Student: The target is cyanate hydratase from leotiomyceta. The site poses a mixed chemical problem: a strand whose backbone offers hydrogen bonds lies beside helices bearing oily and aromatic side chains, with charged groups nearby.

The target sequence is: MSLATLDATQHPNLPASAATLFKAKAHKKLSFEQIAQHIGRNEVATAALFYGQAKASPEDIQKLSELLNISPQVLEEQLSGFPDRGRSVEMPPKEPLIYRLYEIVQNYGYAYKAVLNEKFGDGIMSAISFSTKVEKETDADGNNWAVITLRGKW

The starting minibinder is: SDDKEVVVFVFKDKDNNYTVIVITAKKDKDNPDKWDVKITIIMGRSKSGKLDWEFMGKLIKRLTQ

Predicted structure:
Amino acid sequence: MSLATLDATQHPNLPASAATLFKAKAHKKLSFEQIAQHIGRNEVATAALFYGQAKASPEDIQKLSELLNISPQVLEEQLSGFPDRGRSVEMPPKEPLIYRLYEIVQNYGYAYKAVLNEKFGDGIMSAISFSTKVEKETDADGNNWAVITLRGKW
Amino acid sequence: SDDKEVVVFVFKDKDNNYTVIVITAKKDKDNPDKWDVKITIIMGRSKSGKLDWEFMGKLIKRLTQ
């Protein structure tokens, strides 16, 4: 059972908090699932905090400080800024799993749009009410299926 | 019902990697001009090369509730 770690090629483009959080996560040998359960957020939202792609609340900081044994003052200082979501991702992505997600949009985005427009009219999914999660389902033959859910208002 | 719409797309590549995209929309009770939309992407490889429609049907039904 391997745990997600901070890739050395990502480190220079991420805030100092990413290094701090991932180091403590590796030391404590915690998965994102375990951290998410402790702080009361879903796994993807938790991982986004670690990559500097989401804003941490004061409650998030307190819970991460307690779980990871990091000074709350250190986390407050390192997490005080706003996320810079644009610097951390090159497009199109080179990482094979991330590229597969990009391919879905490339191959089917306009088909989605046409069907959504016919069913629901002109609009877009709200980024403000947006949420996402990842789950695993296993069928009777032992095949594992990734289930990625995106939710928002139209 | 008229207040709920479901659309399902199924795609397969030559290596038996399946992508099933399920779009569920429900009218927002508080704002009838708006929809609460959920897009679910189910991705995996079938060892047999065939999609188990009993499994997938049950999964889709649960996800669209």
């Amino acid at each position: 059972m391997s745990l997600a770690t901070l890739d050395a090629t990502q480190h220079p483009n991420l805030p100092a908090s990413a290094a701090t959080l991932f180091k403590a996560k590796a030391h404590k040998k915690l998965s994102f699932e375990q951290i998410a359960q402790h702080i009361g957020r879903n796994e993807v939202a938790t991982a986004a905090l670690f990559y500097g792609q989401a804003k941490a609340s004061p409650e998030d900081i307190q819970k991460l400080s307690e779980l990871l044994n990091i000074s709350p003052q250190v986390l407050e200082e390192q997490l005080s800024g706003f996320p810079d979501r644009g610097r951390s991702v090159e497009m199109p992505p080179k990482e094979p799993l991330i590229y597969r997600l990009y391919e879905i949009v490339q191959n089917y985005g306009y088909a989605y749009k046409a069907v959504l427009n016919e069913k629901f009219g002109d609009g877009i999914m709200s980024a403000i009410s947006f949420s996402t999660k990842v789950e695993k389902e296993t069928d009777a033959d032992g095949n594992n299926w990734a289930v990625i859910t995106l939710r928002g208002k139209w | 019902s008229d207040d709920k719409e479901v659309v399902v797309f199924v795609f397969k590549d030559k290596d038996n990697n399946y992508t099933v995209i399920v779009i569920t929309a429900k009218k927002d009770k508080d704002n009838p001009d708006k929809w609460d939309v959920k897009i679910t992407i189910i991705m995996g490889r079938s060892k047999s090369g065939k999609l188990d429609w009993e499994f997938m049907g049950k999964l889709i039904k649960r996800l669209t509730q």

How does it meet that surface?

Tutor: All the structures and binding outcomes we discuss come from computation, and none is a measurement. The binder has 65 residues, so any residue numbered 100 or above is the target's. The binder's third strand pairs with the target backbone from A146 to W154. Its first two strands face the target helices, and its helix lies over E137, W145 and V147. Each trial modifies the reference, meaning the best design so far, and is judged against it.

Student: What comes of D28->E with I41->F?

Tutor: Predicted binding is about the same, so the starting design remains the reference. In its loop, E28 preserves the salt bridge to target K153. On the third strand, F41 keeps the contact with I104 and the backbone bond to I148, and also reaches Y112 and L150. Binder E5 loses its salt bridge to K119, and the extra packing brings no net benefit.

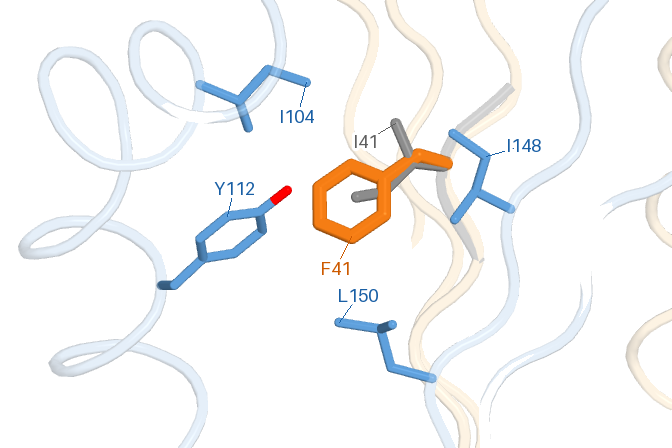
Binder replacement I41->F, with the old side chain gray, the new one orange, and target I104, Y112, I148 and L150 blue. In every panel, a dashed line is a polar contact in that particular model; only those that persist from model to model count as bonds in the text.

Student: And A25->L with V37->I?

Tutor: Predicted binding is stronger, and this becomes the reference. L25, on the second strand, meets target F120 as alanine does. I37, on the third, retains M125 and W154 and now rests against its backbone partner G152. Binder W35 and I39 gain packing too, although the E5 salt bridge goes. The larger oily side chains probably fill this region better, but their contributions cannot be separated.

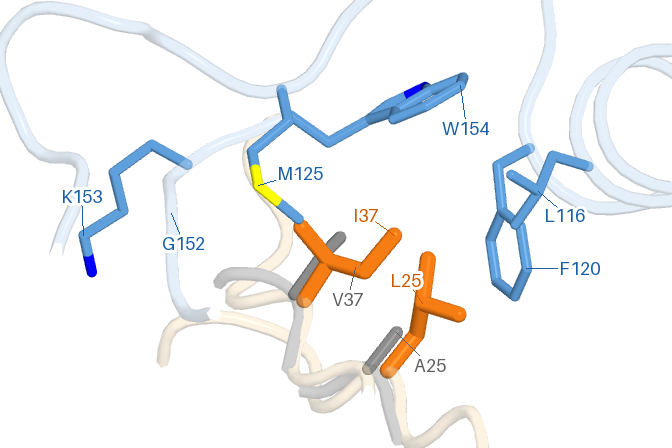
V37->I and A25->L beside target F120, M125, G152 and W154.

Student: What about N17->D with L25->E?

Tutor: This pair gives weaker predicted binding and is dropped. Second-strand position 17 only grazes target R100 either way. E25 still touches F120 and adds K119, but the binder loses packing from E5 to F120, F9 to Y112 and W35 to W154. Despite some new contacts elsewhere, a carboxylate seems a poor substitute for leucine beside an aromatic ring.

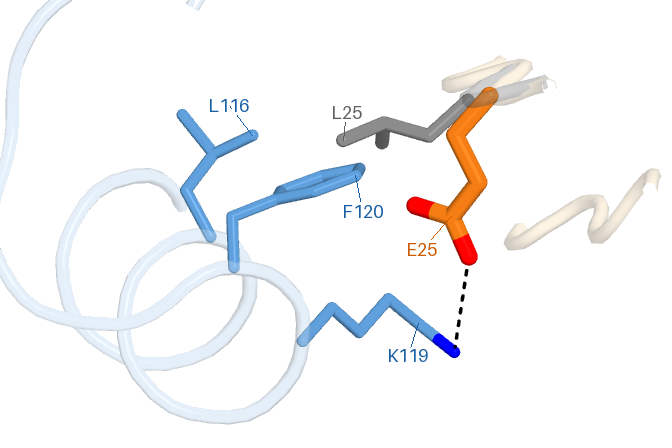
L25->E near target L116, K119 and F120.

Student: How do F9->N and K38->S fare?

Tutor: They make predicted binding stronger, and both carry forward. On the first strand, N9 stays against target Y112 and adds a hydrogen bond to it. On the third, K38 lies against T149 and R151, putting two positive charges close together, whereas serine hardly reaches either. Relief of that repulsion, the new hydrogen bond, or both could explain the gain.

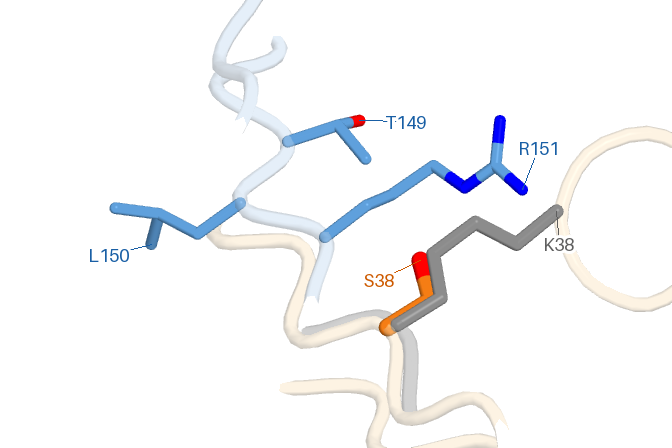
K38->S opposite target T149, L150 and R151.

Student: Suppose N9->D comes with F11->L.

Tutor: There is little change in predicted binding, and the reference stands. D9 keeps the hydrogen bond to target Y112 without the packing. Further along the first strand, leucine contacts Y108 as phenylalanine does, suggesting that position 11 needs no ring.

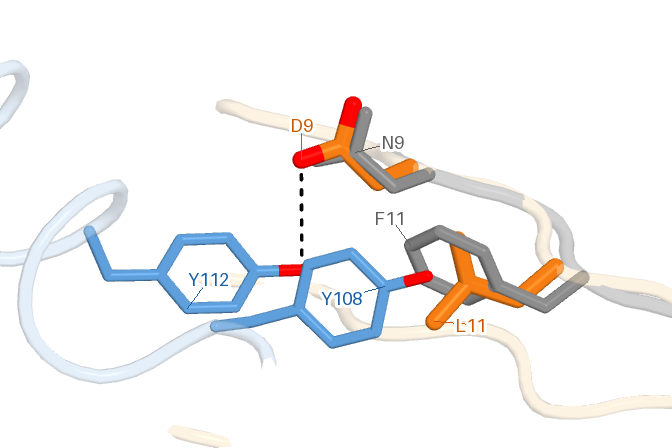
F11->L and N9->D with target Y108 and Y112.

Student: What happens with I39->E and L59->K?

Tutor: Predicted binding is far weaker, and neither is kept. In the reference, third-strand I39 sits against target M125 and bonds to the L150 backbone, while L59 in the helix leans on E137. The variant has no reliable placement, so its contacts are unknown. Burying a charge beside M125 is a plausible cause, though the lysine may contribute.

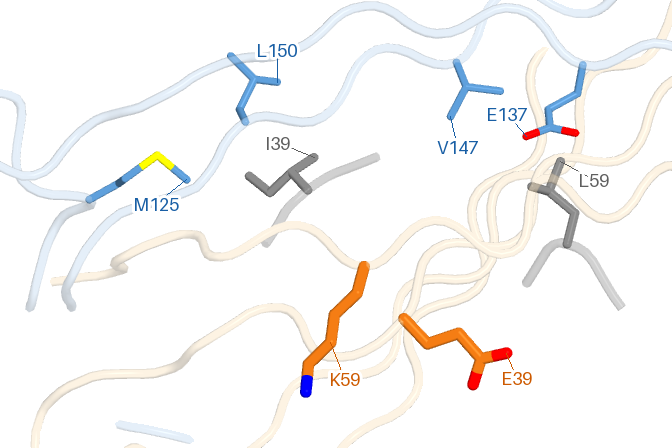
I39->E and L59->K laid onto the earlier design's pose, with target M125, E137, V147 and L150.

Student: And I21->F together with I42->Y?

Tutor: The prediction is much weaker binding, so the reference holds. Second-strand F21 still meets target I104 and Y112, and third-strand Y42 still meets W145 and V147. The losses lie elsewhere: binder W35 stops packing against W154, L63 leaves V147, and T40 loses its hydrogen bond to T149. The bulkier rings may push neighbouring parts of the interface apart.

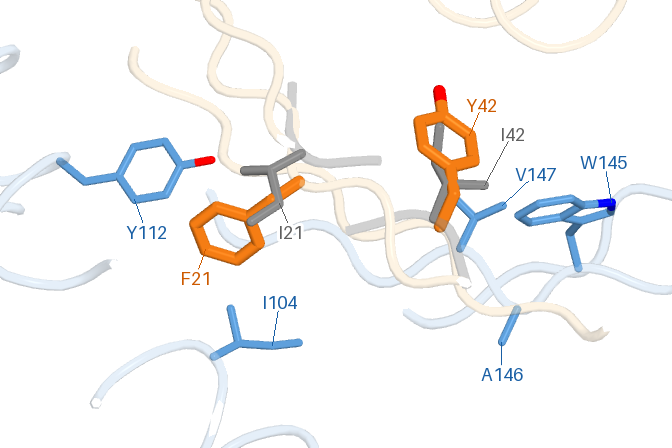
I42->Y and I21->F among target I104, Y112, W145 and V147.

Student: What do F11->W and F55->Y do?

Tutor: They leave predicted binding roughly level and are not adopted. W11 maintains the contact with target Y108. In the helix, F55 touches E137, T138, D139 and W145, but tyrosine retains only D139. A new hydrogen bond from binder K47 to the G142 backbone may offset that loss.

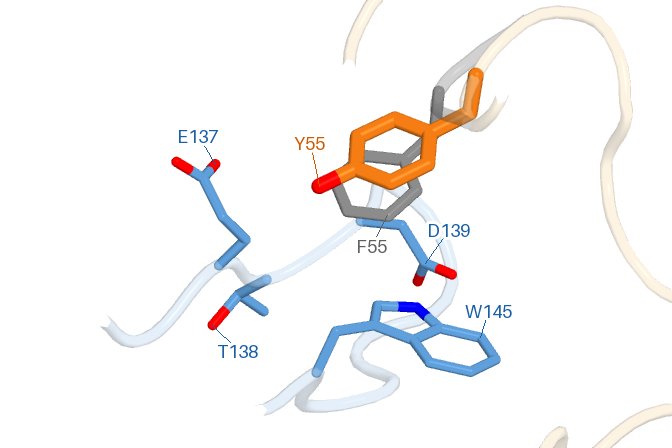
F55->Y beside target E137, T138, D139 and W145.

Student: How about D36->Q with R62->N?

Tutor: Predicted binding hardly moves, and the reference stays. Third-strand Q36 remains against target K153 without the salt bridge. In the helix, N62 gives up arginine's salt bridge to E137 and finds no lasting partner. These charge pairs seem to add little, perhaps because water competes well for them.

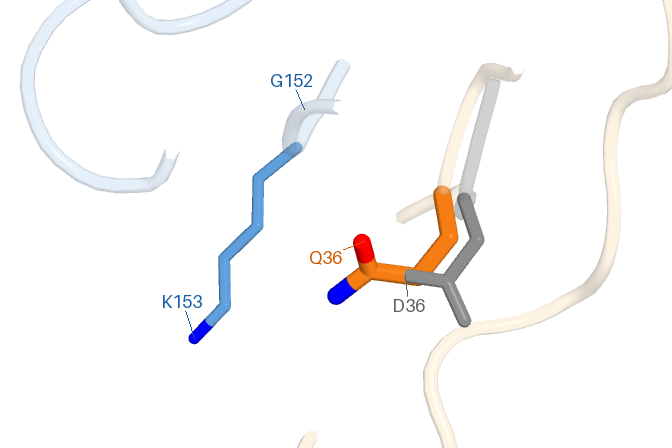
D36->Q near target G152 and K153.

Student: What follows from T19->Y and K47->Q?

Tutor: Binding is predicted to be similar, so neither carries forward. On the second strand, Y19 keeps threonine's contact with target I104 and adds a hydrogen bond to R100. Loop residue Q47 loses the packing against N143 but retains the backbone hydrogen bond, which requires no particular side chain. The changes may cancel or simply be minor.

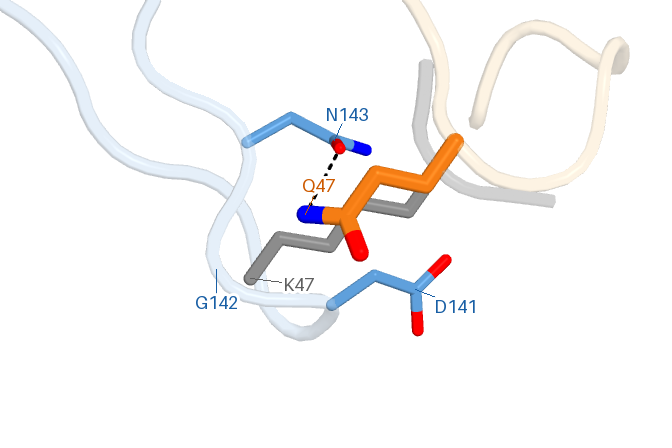
K47->Q alongside target D141, G142 and N143.

Student: Consider E5->Y with I41->K.

Tutor: Far weaker predicted binding rules this pair out. In the reference, first-strand E5 touches target F120 and I41 pairs with the I148 backbone. The variant cannot be positioned with confidence. I suspect the cost of putting lysine's charge near oily I104, I148 and L150, but this trial does not isolate it from the tyrosine.

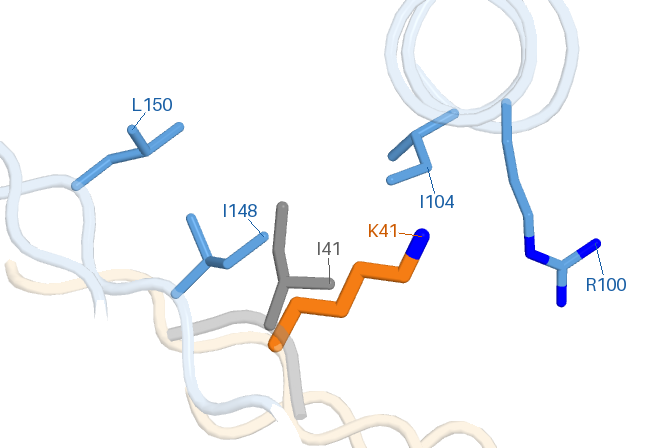
I41->K with target R100, I104, I148 and L150.

Student: And T40->S with I41->V?

Tutor: Predicted binding is essentially unchanged, as is the reference. Each third-strand side chain loses a methyl group, yet S40 still hydrogen bonds to target T149 and V41 still pairs with I148. Modest trimming appears tolerable when the chemical character is preserved.

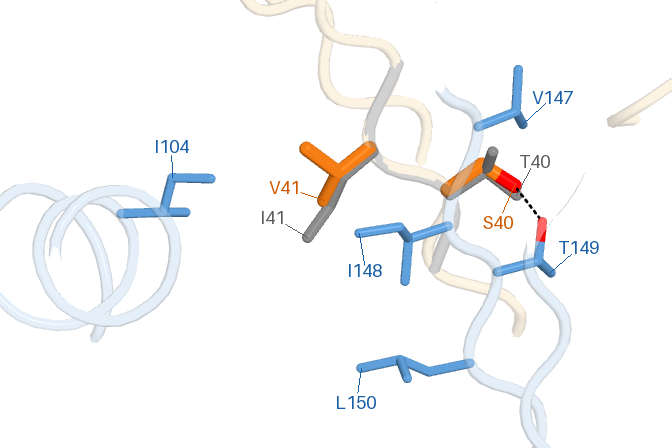
I41->V and T40->S facing target I104, I148 and T149.

Student: What is the result of W35->L and I42->E?

Tutor: Predicted binding becomes much weaker, and both are discarded. In the reference, third-strand W35 lies against target F120 and W154 and bonds to the W154 backbone, while I42 covers W145 and V147. No dependable bound structure emerges for the variant. Either losing the large ring or placing a charge on that nonpolar patch could be responsible.

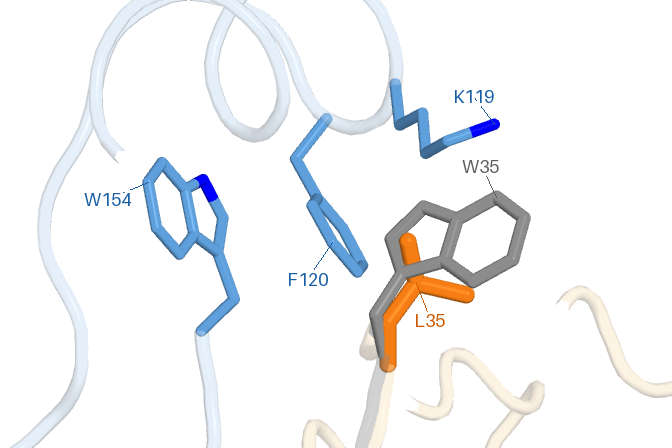
W35->L near target K119, F120 and W154.

Student: Then what of F11->V with I42->W?

Tutor: The reference stays, because predicted binding is far weaker. V11 still contacts target Y108, and W42 still contacts W145 and V147, but the binder helix loses packing from F55 to E137 and L63 to V147. That L63 contact also vanishes in the trial containing Y42, suggesting that a large ring here crowds the helix away.

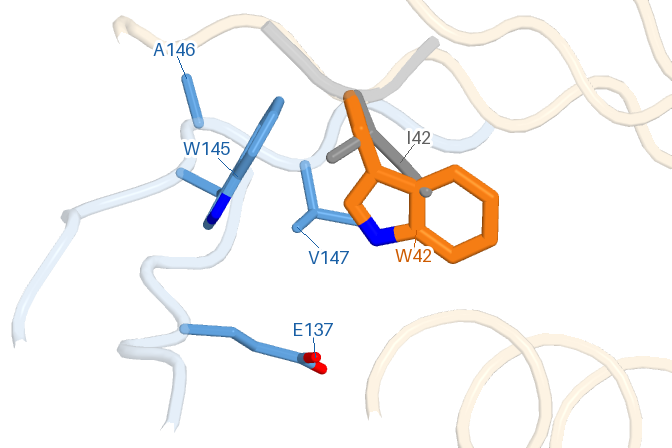
I42->W beside target E137, W145, A146 and V147.

Student: How does F11->Y with W35->D turn out?

Tutor: It roughly ties with the reference in predicted binding and is not retained. Y11 keeps the Y108 contact. D35 loses tryptophan's packing and backbone bond, only brushing target K153 and W154. Among other shifts, binder K27 now meets F120 and bonds to the K119 backbone, which may compensate. Since tryptophan appears dispensable here, I42->E becomes the likelier culprit in its pairing with W35->L.

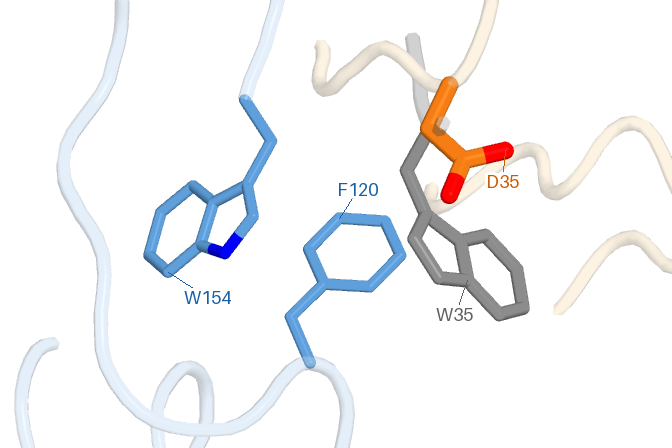
W35->D with target F120 and W154.

Student: What about V7->I and F11->D?

Tutor: Stronger binding is predicted, making this the new reference. On the first strand, V7 has no consistent partner in the previous reference, whereas the longer isoleucine reaches target K119. D11 trades packing against Y108 for a hydrogen bond, chemistry that suits a tyrosine hydroxyl. Binder N9 loses its bond to Y112, but one or both new contacts apparently outweigh that.

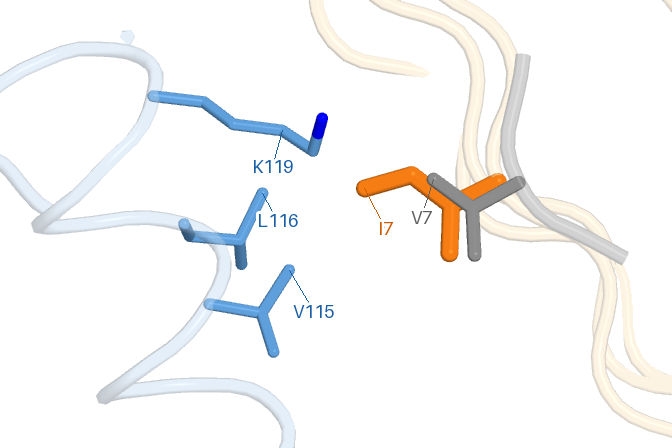
V7->I near target V115, L116 and K119.

Student: And S38->Y with M56->W?

Tutor: Predicted binding stays about level, so neither is taken up. Y38 reaches target R151, which serine scarcely touches, and W56 in the helix meets W145 as methionine does. Gains elsewhere, including a salt bridge from binder D36 to R151, may be balanced by losses such as L25 against W154 and L63 against V147.

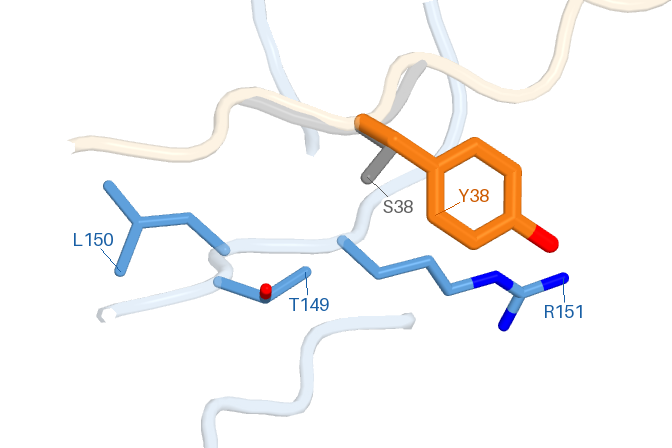
S38->Y opposite target T149, L150 and R151.

Student: What happens with N9->Y and I41->M?

Tutor: Predicted binding is far weaker, and the pair is set aside. Position 9 makes only glancing contact before and after. M41 keeps I104 and the backbone bond, adding packing against target I148 and L150, while binder I21, L25 and D36 lose packing against I104, W154 and K153 respectively. These contacts do not readily explain so large a drop, and bulk alone at 41 is unconvincing because phenylalanine is tolerated earlier.

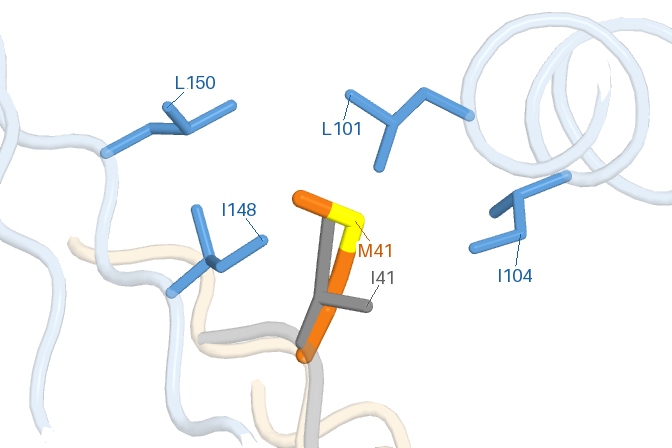
I41->M among target L101, I104, I148 and L150.

Student: Which design is best overall?

Tutor: It carries V7->I, F9->N, F11->D, A25->L, V37->I and K38->S. Its predicted binding is far stronger than the starting design's, and its interface is modelled with confidence.

Its sequence is: SDDKEVIVNVDKDKDNNYTVIVITLKKDKDNPDKWDISITIIMGRSKSGKLDWEFMGKLIKRLTQ

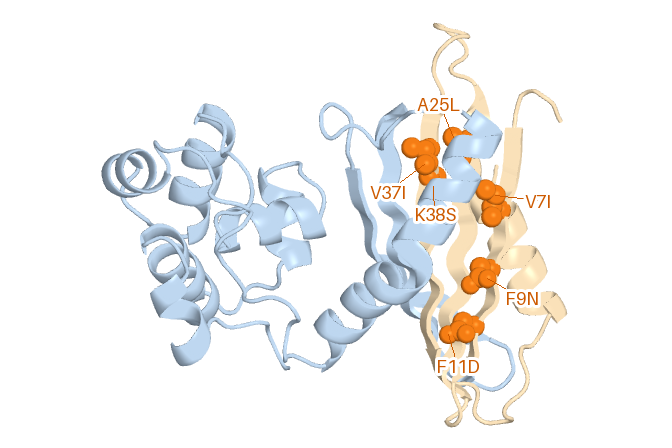
The whole final complex, with the target pale blue, the binder pale orange and side chains that differ from the start as orange spheres.

Student: So what does this target want from a binder?

Tutor: The predictions favor a strand paired to the target backbone through binder positions 35, 37, 39, 41 and 43, supported by medium-sized oily side chains. Isoleucine suits 37 and 39 against target M125, 41 against I104, and 42 against W145 and V147. Leucine suits 25 beside F120, and the binder helix adds cover over W145 and V147.

On the first strand, they favor isoleucine at 7 reaching K119, with small polar residues at 9 and 11 near the target tyrosines, although 11 accepts varied side chains. An uncharged residue appears preferable at 38, opposite R151. The tryptophan at 35 and the salt bridges from 36 and 62 seem negotiable.

They argue against charges at 25, 39, 41 and 42, large rings at 42, and the combination of Y9 with M41. Because every trial pairs two replacements, each preference for a single position remains an inference.